# Mutating a nanobody against a plasmid stabilization protein

The target is a plasmid stabilization protein from Candidatus Woykebacteria, or possibly one domain of it. The binding site combines its N-terminal strand with the neighboring helices.

Target sequence: MIVRITRRAEKELEALAPTIRAKVWKHIHTLETFPYPKGSVKLKGSGDIYRIRVGNYRILYIPNKNKISVMRIRHRREAYR

Starting nanobody (VHH) sequence: QVQLQESGGGLVQAGGSLRLSCTASGRPSSVFAMGWFRQAPGKDREFVAAINLILDSTDNAGSVKGRFTISRDNAKNTVYLQMNSLKPEDTAVYYCAATLTSSYRSAEDYDYWGQGTQVTVSS

Structure prediction before any mutation:
Amino acid sequence: MIVRITRRAEKELEALAPTIRAKVWKHIHTLETFPYPKGSVKLKGSGDIYRIRVGNYRILYIPNKNKISVMRIRHRREAYR
Amino acid sequence: QVQLQESGGGLVQAGGSLRLSCTASGRPSSVFAMGWFRQAPGKDREFVAAINLILDSTDNAGSVKGRFTISRDNAKNTVYLQMNSLKPEDTAVYYCAATLTSSYRSAEDYDYWGQGTQVTVSS
Repeated sequence: MIVRITRRAEKELEALAPTIRAKVWKHIHTLETFPYPKGSVKLKGSGDIYRIRVGNYRILYIPNKNKISVMRIRHRREAYR
Repeated sequence: QVQLQESGGGLVQAGGSLRLSCTASGRPSSVFAMGWFRQAPGKDREFVAAINLILDSTDNAGSVKGRFTISRDNAKNTVYLQMNSLKPEDTAVYYCAATLTSSYRSAEDYDYWGQGTQVTVSS
């Protein structure tokens, strides 16, 4: 699978503290091989949007054919907006 | 955003060596890979080498395999291209690039580009 980080997700990732950023990055890299890792859930009513939990943060991504777009890196309190 | 600056280009005799450097500024922590491309006059940009910034794995184009080595210094946000056994065919403008995608062999995969540094290999 080809993984792309959107410009919005890039900014959100860069704003994270280094320790959590490294953890989030590791999960993003895993999507190349395992697009639906254990703990990934499809969001209700959001089409093909999926979520992975990493500490207090959520990775929102869209798989489409052979590509995955990482759309957002959101704090758990903001992920429902 | 990432800004890239190449250095180390110049004129060298065939058989010689050069080391190119690419320093990333801004916040490059979201970049999957950094790589080098080259463009000779009248030709398309050609993949030379790339390094995965998470795994430190490297990949080289066949035409430079065994002669060029890509490496990095994470503390300095710098990627290096050690070019040995240079040939006149290696003459080109060399570009450093950085990608937000896990695909890295095509120029279209890259989101950020340096301005280029000229390498000229004389016979």

Residues are numbered sequentially along each chain, not by an antibody scheme. All structures and binding effects here come from computation rather than measurement.

Initially, the binder's CDR3 loop runs along the target strand, pairing backbone to backbone with V3 and I5. CDR1 lies against target E10, E14, R21 and W25, while CDR2 reaches target W25 and H29. Each mutant is made from and compared with the template, meaning the best design so far.

## D111S

For the D111S mutant, predicted binding to the target deteriorates sharply. In the template, CDR3 residue D111 forms a salt bridge with target R4. Serine is shorter and uncharged, and the mutant cannot be placed reliably on the target, which suggests that the charge pair helps anchor the loop. D111 stays.

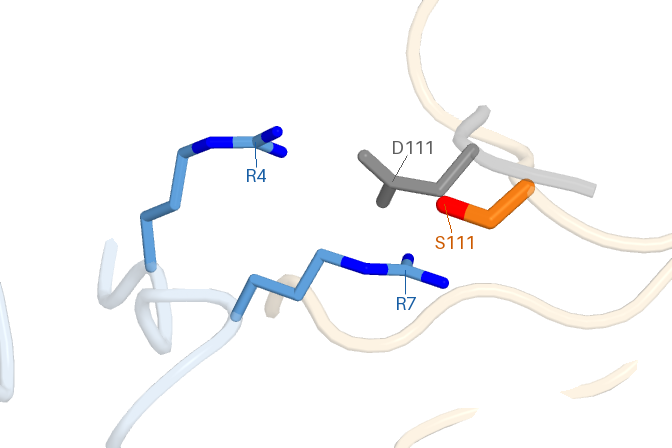
D111S is shown near target R4 and R7, with the old side chain in gray, the new one in orange and target residues in blue. In every panel, a dashed line is a polar contact in that particular model; the description keeps to bonds found in a majority of the models.

## S29A+L53W

If S29A+L53W is engineered into the binder, the target is expected to find it a tighter partner. CDR1 residue S29 rests against target R21 and hydrogen-bonds through its backbone to target W25, whereas A29 has no persistent contact in this model. Neither leucine nor tryptophan at CDR2 position 53 engages the target steadily.

Nearby, binder F32 gains target I28, and binder S30 loses its packing against target E10. These shifts do not clearly explain the gain, and neither mutation can be credited alone. Both enter the template.

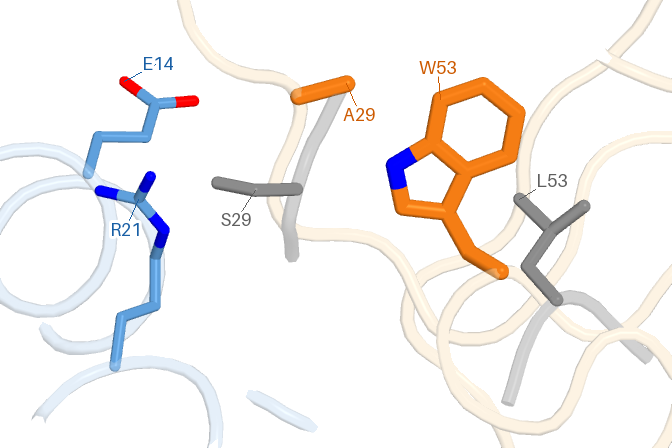
S29A+L53W is shown with target E14 and R21.

## R27Q+S30A

Introduced into CDR1, R27Q+S30A gives an improved predicted affinity. Binder R27 only grazes target E14, whereas Q27 settles against it. Binder S30 has similarly marginal contacts, while A30 packs against target I5 and E10. Binder A29 now meets target L13 and E14, and binder Q1 gains a backbone hydrogen bond to E14, although binder F32 and L100 lose packing with target I28 and I5, respectively.

Removing a positive charge from the vicinity of target R21, together with a hydroxyl that is costly to bury, may let the loop sit closer. Both mutations are carried forward.

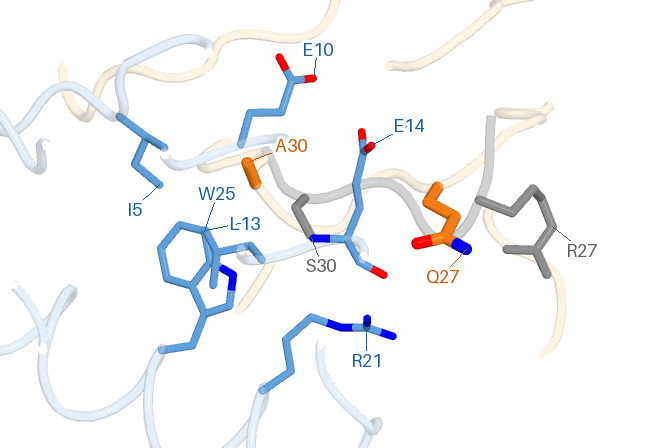
R27Q+S30A is shown with target I5, E10, L13, E14, R21 and W25.

## F32Y

For the F32Y mutant, modelled binding improves. CDR1 residue F32 sits between strand and helix, against target V3, I5 and W25. Tyrosine keeps V3 and W25, trades I5 for target H29 and E32, and hydrogen-bonds to that glutamate. Binder A30 also shifts from target I5 to L13.

The likely advantage is that tyrosine suits a hydrophobic patch with a polar rim: the ring covers the patch while the hydroxyl finds a partner at its edge. Y32 joins the template.

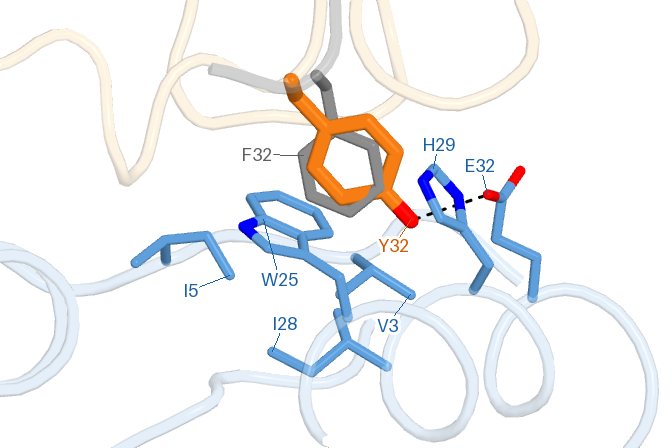
F32Y is shown among target V3, I5, W25, I28, H29 and E32.

## T101W+S102V

With T101W+S102V in CDR3, the binder is predicted to become a far looser partner. Binder T101 and S102 both hydrogen-bond to the backbone of target V3, and they lie against target R4 and E32, respectively. The mutant has no dependable bound structure. Losing both hydroxyls while adding bulk plausibly disrupts the strand pairing, and the pair is discarded.

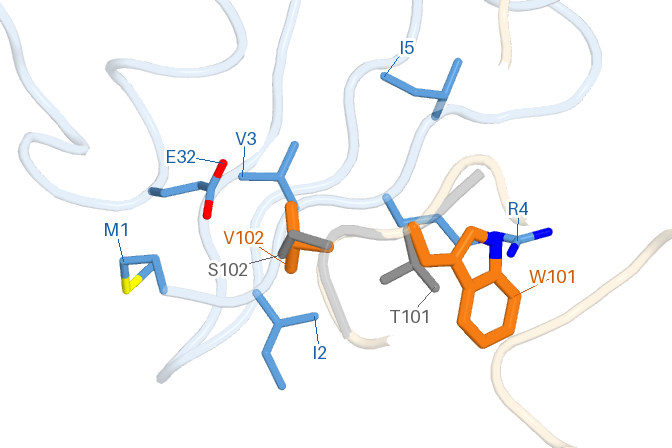
T101W+S102V is overlaid on the template's pose beside target I2, V3, R4 and E32.

## N52R+S102I

N52R+S102I gives a computed affinity that is severely compromised. CDR2 residue N52 only brushes target H29, while binder S102 holds the backbone of target V3. No convincing complex emerges for the mutant. A branched isoleucine may crowd the strand, or the long arginine may fit poorly near the helix. The template is unchanged.

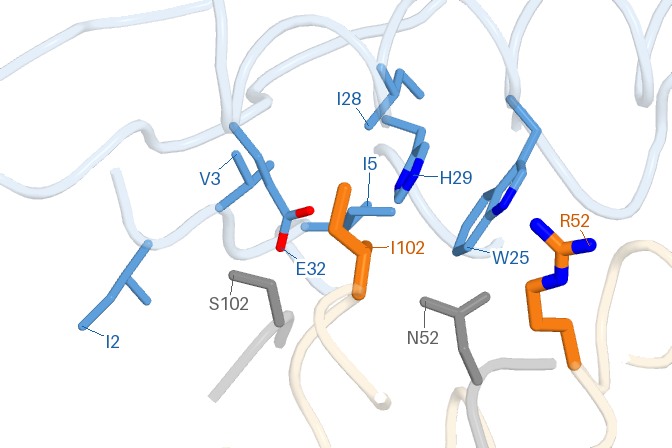
N52R+S102I is shown with target V3, W25, H29 and E32.

## S102Y+D111S

For the S102Y+D111S mutant, binding is expected to weaken greatly. Binder D111 now forms salt bridges with target R4 and R7, and binder S102 still bonds to target V3. The mutant's placement is uncertain. Because D111S was already damaging alone, this result says little about tyrosine at position 102. Neither mutation is kept.

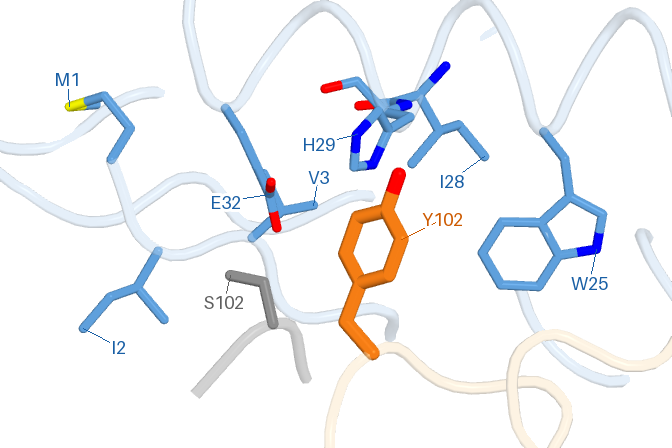
S102Y is shown near target M1, I2, V3 and E32.

## Y112S

If Y112S is built into CDR3, the target is predicted to hold the binder much more loosely. Binder Y112 hydrogen-bonds to target R7 and E10, whereas serine makes no lasting contact. The binder also loses the D111 salt bridge to target R7 and the Q1 hydrogen bond to target E14. Serine has a hydroxyl but apparently lacks the reach that the ring provides. Y112 stays.

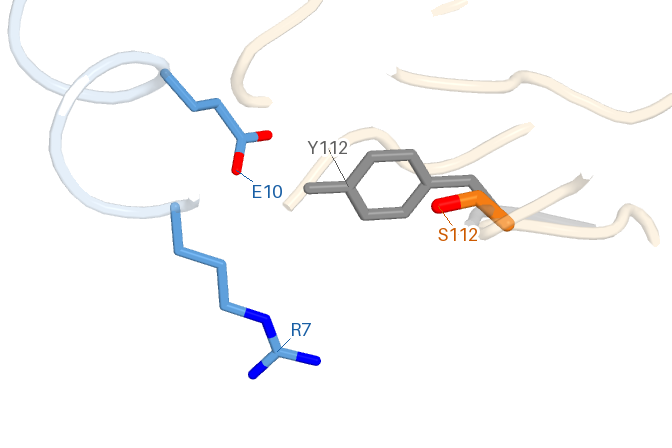
Y112S is shown with target R7 and E10.

## A29G+T101I

Introduced together, A29G+T101I gives a much lower predicted affinity. Binder G29 keeps the backbone hydrogen bond to target W25 but loses alanine's packing against target E14 and R21. Binder I101 touches target I2 and R4 but lacks threonine's hydrogen bond to target V3. Binder A30 and S103 also release target E10 and I2, respectively.

A more flexible CDR1, a disturbed strand contact or both could be responsible. The pair is dropped.

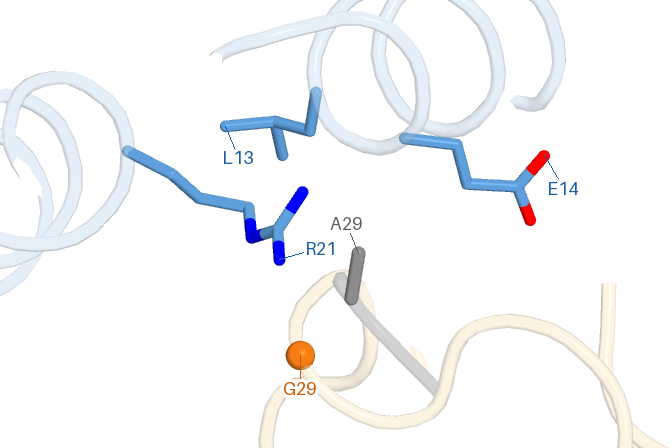
A29G is shown with target L13, E14 and R21.

## L55Y+L100I

For the L55Y+L100I mutant, computed binding deteriorates steeply. In the template, CDR2 residue L55 leans on target H29, and CDR3 residue L100 pairs with the backbone of target I5 while touching target E10. The mutant has no well-defined bound position. Isoleucine branches next to the backbone and might disturb the fit there, but its effect cannot be separated from that of L55Y. Both leucines remain.

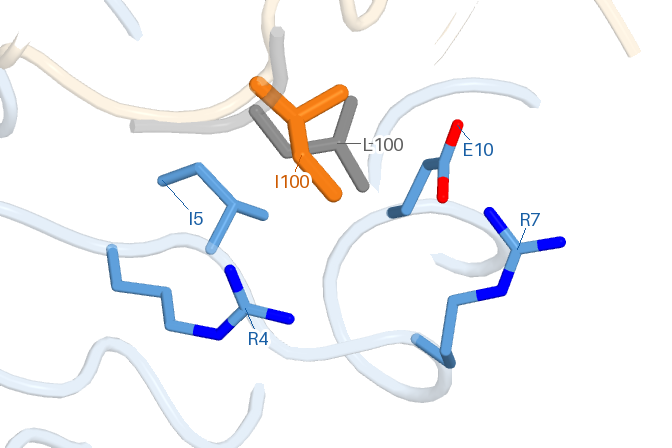
L100I is shown with target R4, I5, R7 and E10.

## N52T+L100Y

With N52T+L100Y, the binder is expected to be a far weaker partner. The model cannot settle on a complex, so the new contacts are unknown. Binder N52 has only a glancing contact with target H29, making a bulky ring at position 100, beside target I5 and E10, a plausible but unproven cause. The template stands.

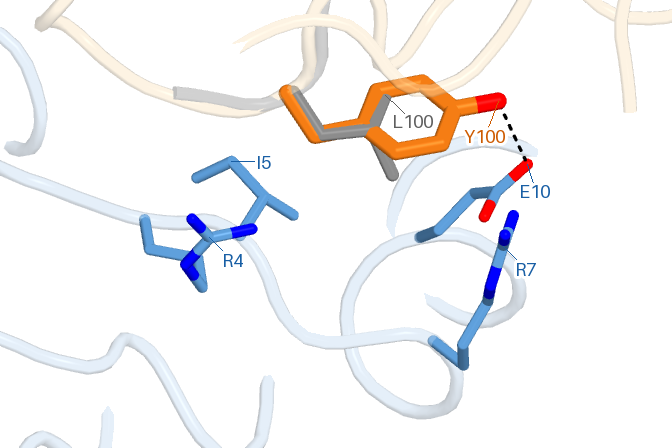
L100Y is shown beside target R4, I5, R7 and E10.

## A29L+L100V

A29L+L100V gives a modelled affinity that is greatly reduced. The local contacts do not explain this: both positions keep their partners, and binder V100 even adds target R4. Elsewhere, binder Y32 gains target I28, but binder Q27 leaves target E14, T101 loses its hydrogen bond to target V3, and D111 loses its salt bridge to target R7. The new shapes may displace neighboring residues. Neither mutation is retained.

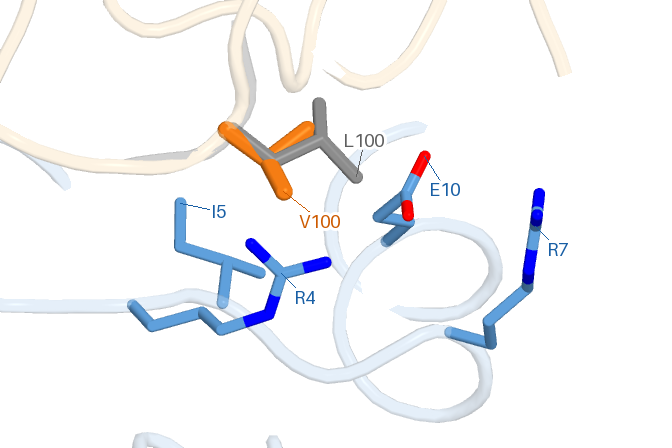
L100V is shown near target R4, I5, R7 and E10.

## I54F+L55F

For the I54F+L55F mutant, predicted binding improves. In CDR2, I54 contacts target W25 and H29, and F54 extends that coverage to target A22 and K26. Binder F55 lies against target H29, as leucine did. Binder Y32 gains target I5 and I28, and binder L100 regains packing with I5. In exchange, binder A29 and A30 lose some packing, and T101 loses its hydrogen bond to target V3.

The broad rings may cover the helix more effectively or help seat the other loops. Both enter the template.

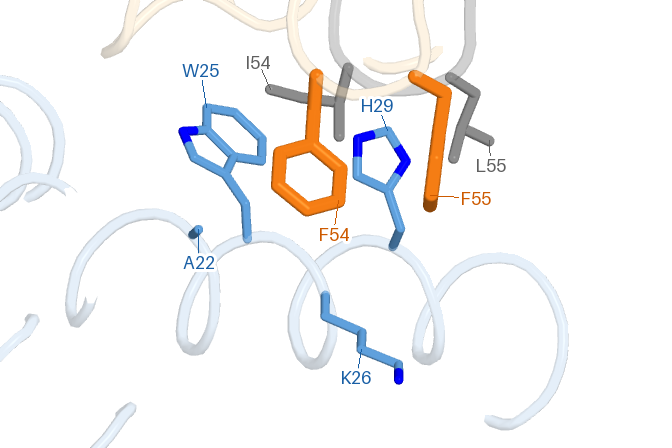
I54F+L55F is shown against target A22, W25, K26 and H29.

## S102K+Y112W

If S102K+Y112W is engineered into CDR3, the target is expected to find the binder a much looser partner. Binder S102 bonds to target V3, and binder Y112 both packs against and bonds to target R7 and E10. The mutant yields no trustworthy arrangement. Lysine may be too long for the strand edge, and tryptophan cannot reproduce the geometry of tyrosine's hydroxyl. Both are rejected.

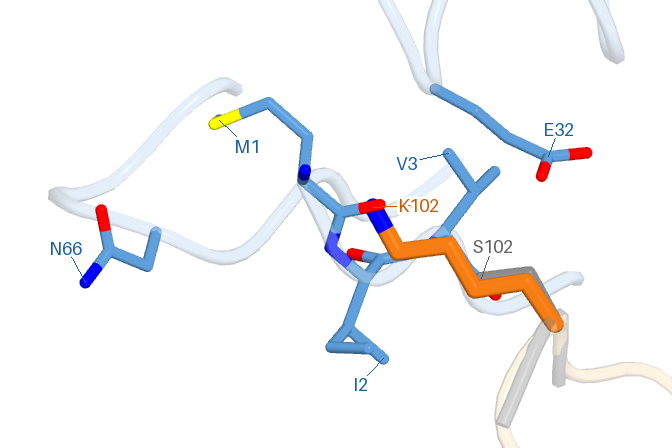
S102K is overlaid on the template's pose near target M1, I2, V3, E32 and N66.

## V31I+Y32E

Introduced into CDR1, V31I+Y32E gives a predicted affinity that is heavily compromised. Binder V31 scarcely reaches target E10 and W25, but binder Y32 spans the patch around target V3, I5, W25 and I28. The mutant's binding mode is unresolved. Glutamate would remove the ring and put a negative charge near target E32, a likely penalty, although V31I may contribute. The template is retained.

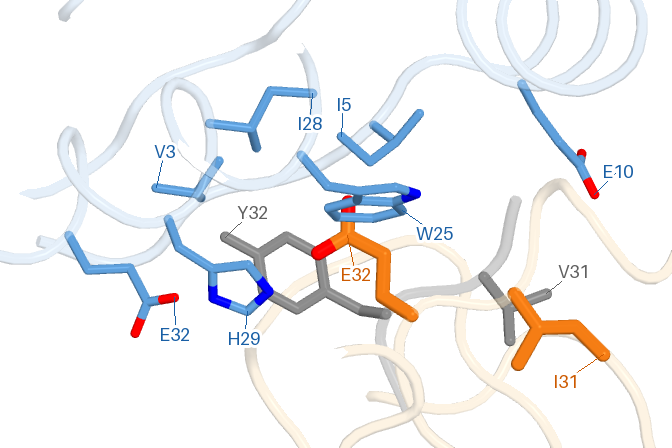
V31I+Y32E is overlaid on the template's pose with target V3, I5, E10, W25, I28, H29 and E32.

## F54N

For the F54N mutant, computed binding persists about unchanged. Of the helix surface covered by binder F54, asparagine keeps only target W25. Binder Y32 and L100 also lose some packing, but binder F55 gains target W25, and binder A29 and A30 recover target E14 and E10, respectively. These adjustments may offset the smaller side chain, so a ring at position 54 appears dispensable in this setting. With no clear gain, F54 stays.

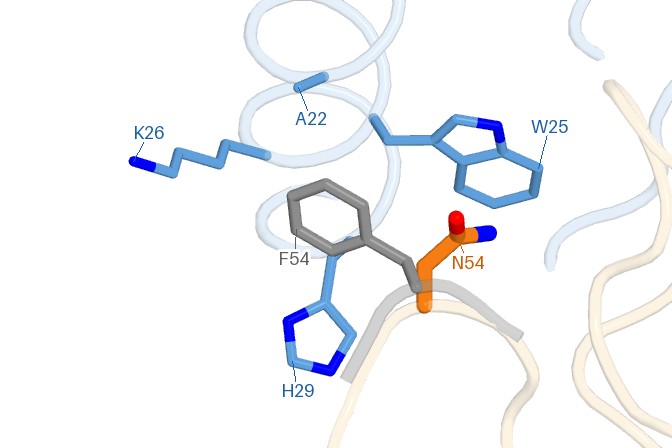
F54N is shown with target A22, W25, K26 and H29.

## R27Q+S29A+S30A+F32Y+L53W+I54F+L55F

The best design overall combines these mutations. It is predicted to bind far better than the starting nanobody, and its interface is modelled with confidence.

Final sequence: QVQLQESGGGLVQAGGSLRLSCTASGQPAAVYAMGWFRQAPGKDREFVAAINWFFDSTDNAGSVKGRFTISRDNAKNTVYLQMNSLKPEDTAVYYCAATLTSSYRSAEDYDYWGQGTQVTVSS

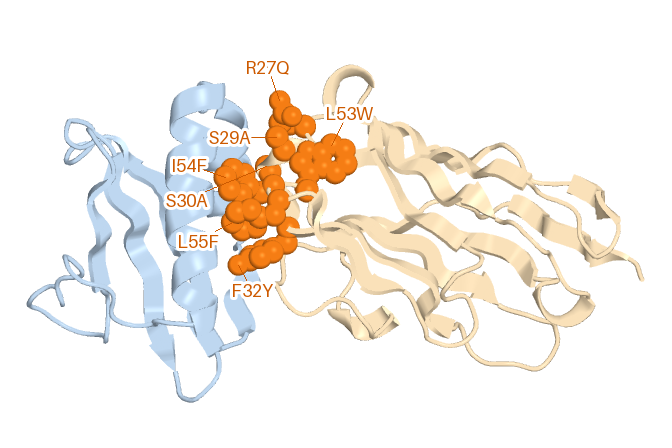
The final complex is shown with the target in pale blue, the binder in pale orange and the side chains that differ from the start as orange spheres.

The predictions favor a binder whose CDR3 pairs with the target strand through L100 and S102, offers aspartate at position 111 to target R4, and extends tyrosine from position 112 to target R7 and E10. Serine at either 111 or 112 is enough to cause a large predicted loss. Every mutant altering position 100, 101 or 102 also fares much worse, although always with a second mutation, so leucine, threonine and serine are the prudent choices there.

In CDR1, the predictions favor tyrosine at position 32, with its ring on the hydrophobic patch and its hydroxyl at target E32. Glutamine at 27 and alanines at 29 and 30 are supported only in combinations, as is tryptophan at CDR2 position 53. Phenylalanines at 54 and 55 together suit the helix around target W25 and H29, though position 54 also accepts asparagine. The changes to avoid are those that crowd the strand pairing, remove the partners of the target's arginines, or put negative charge on its hydrophobic patch.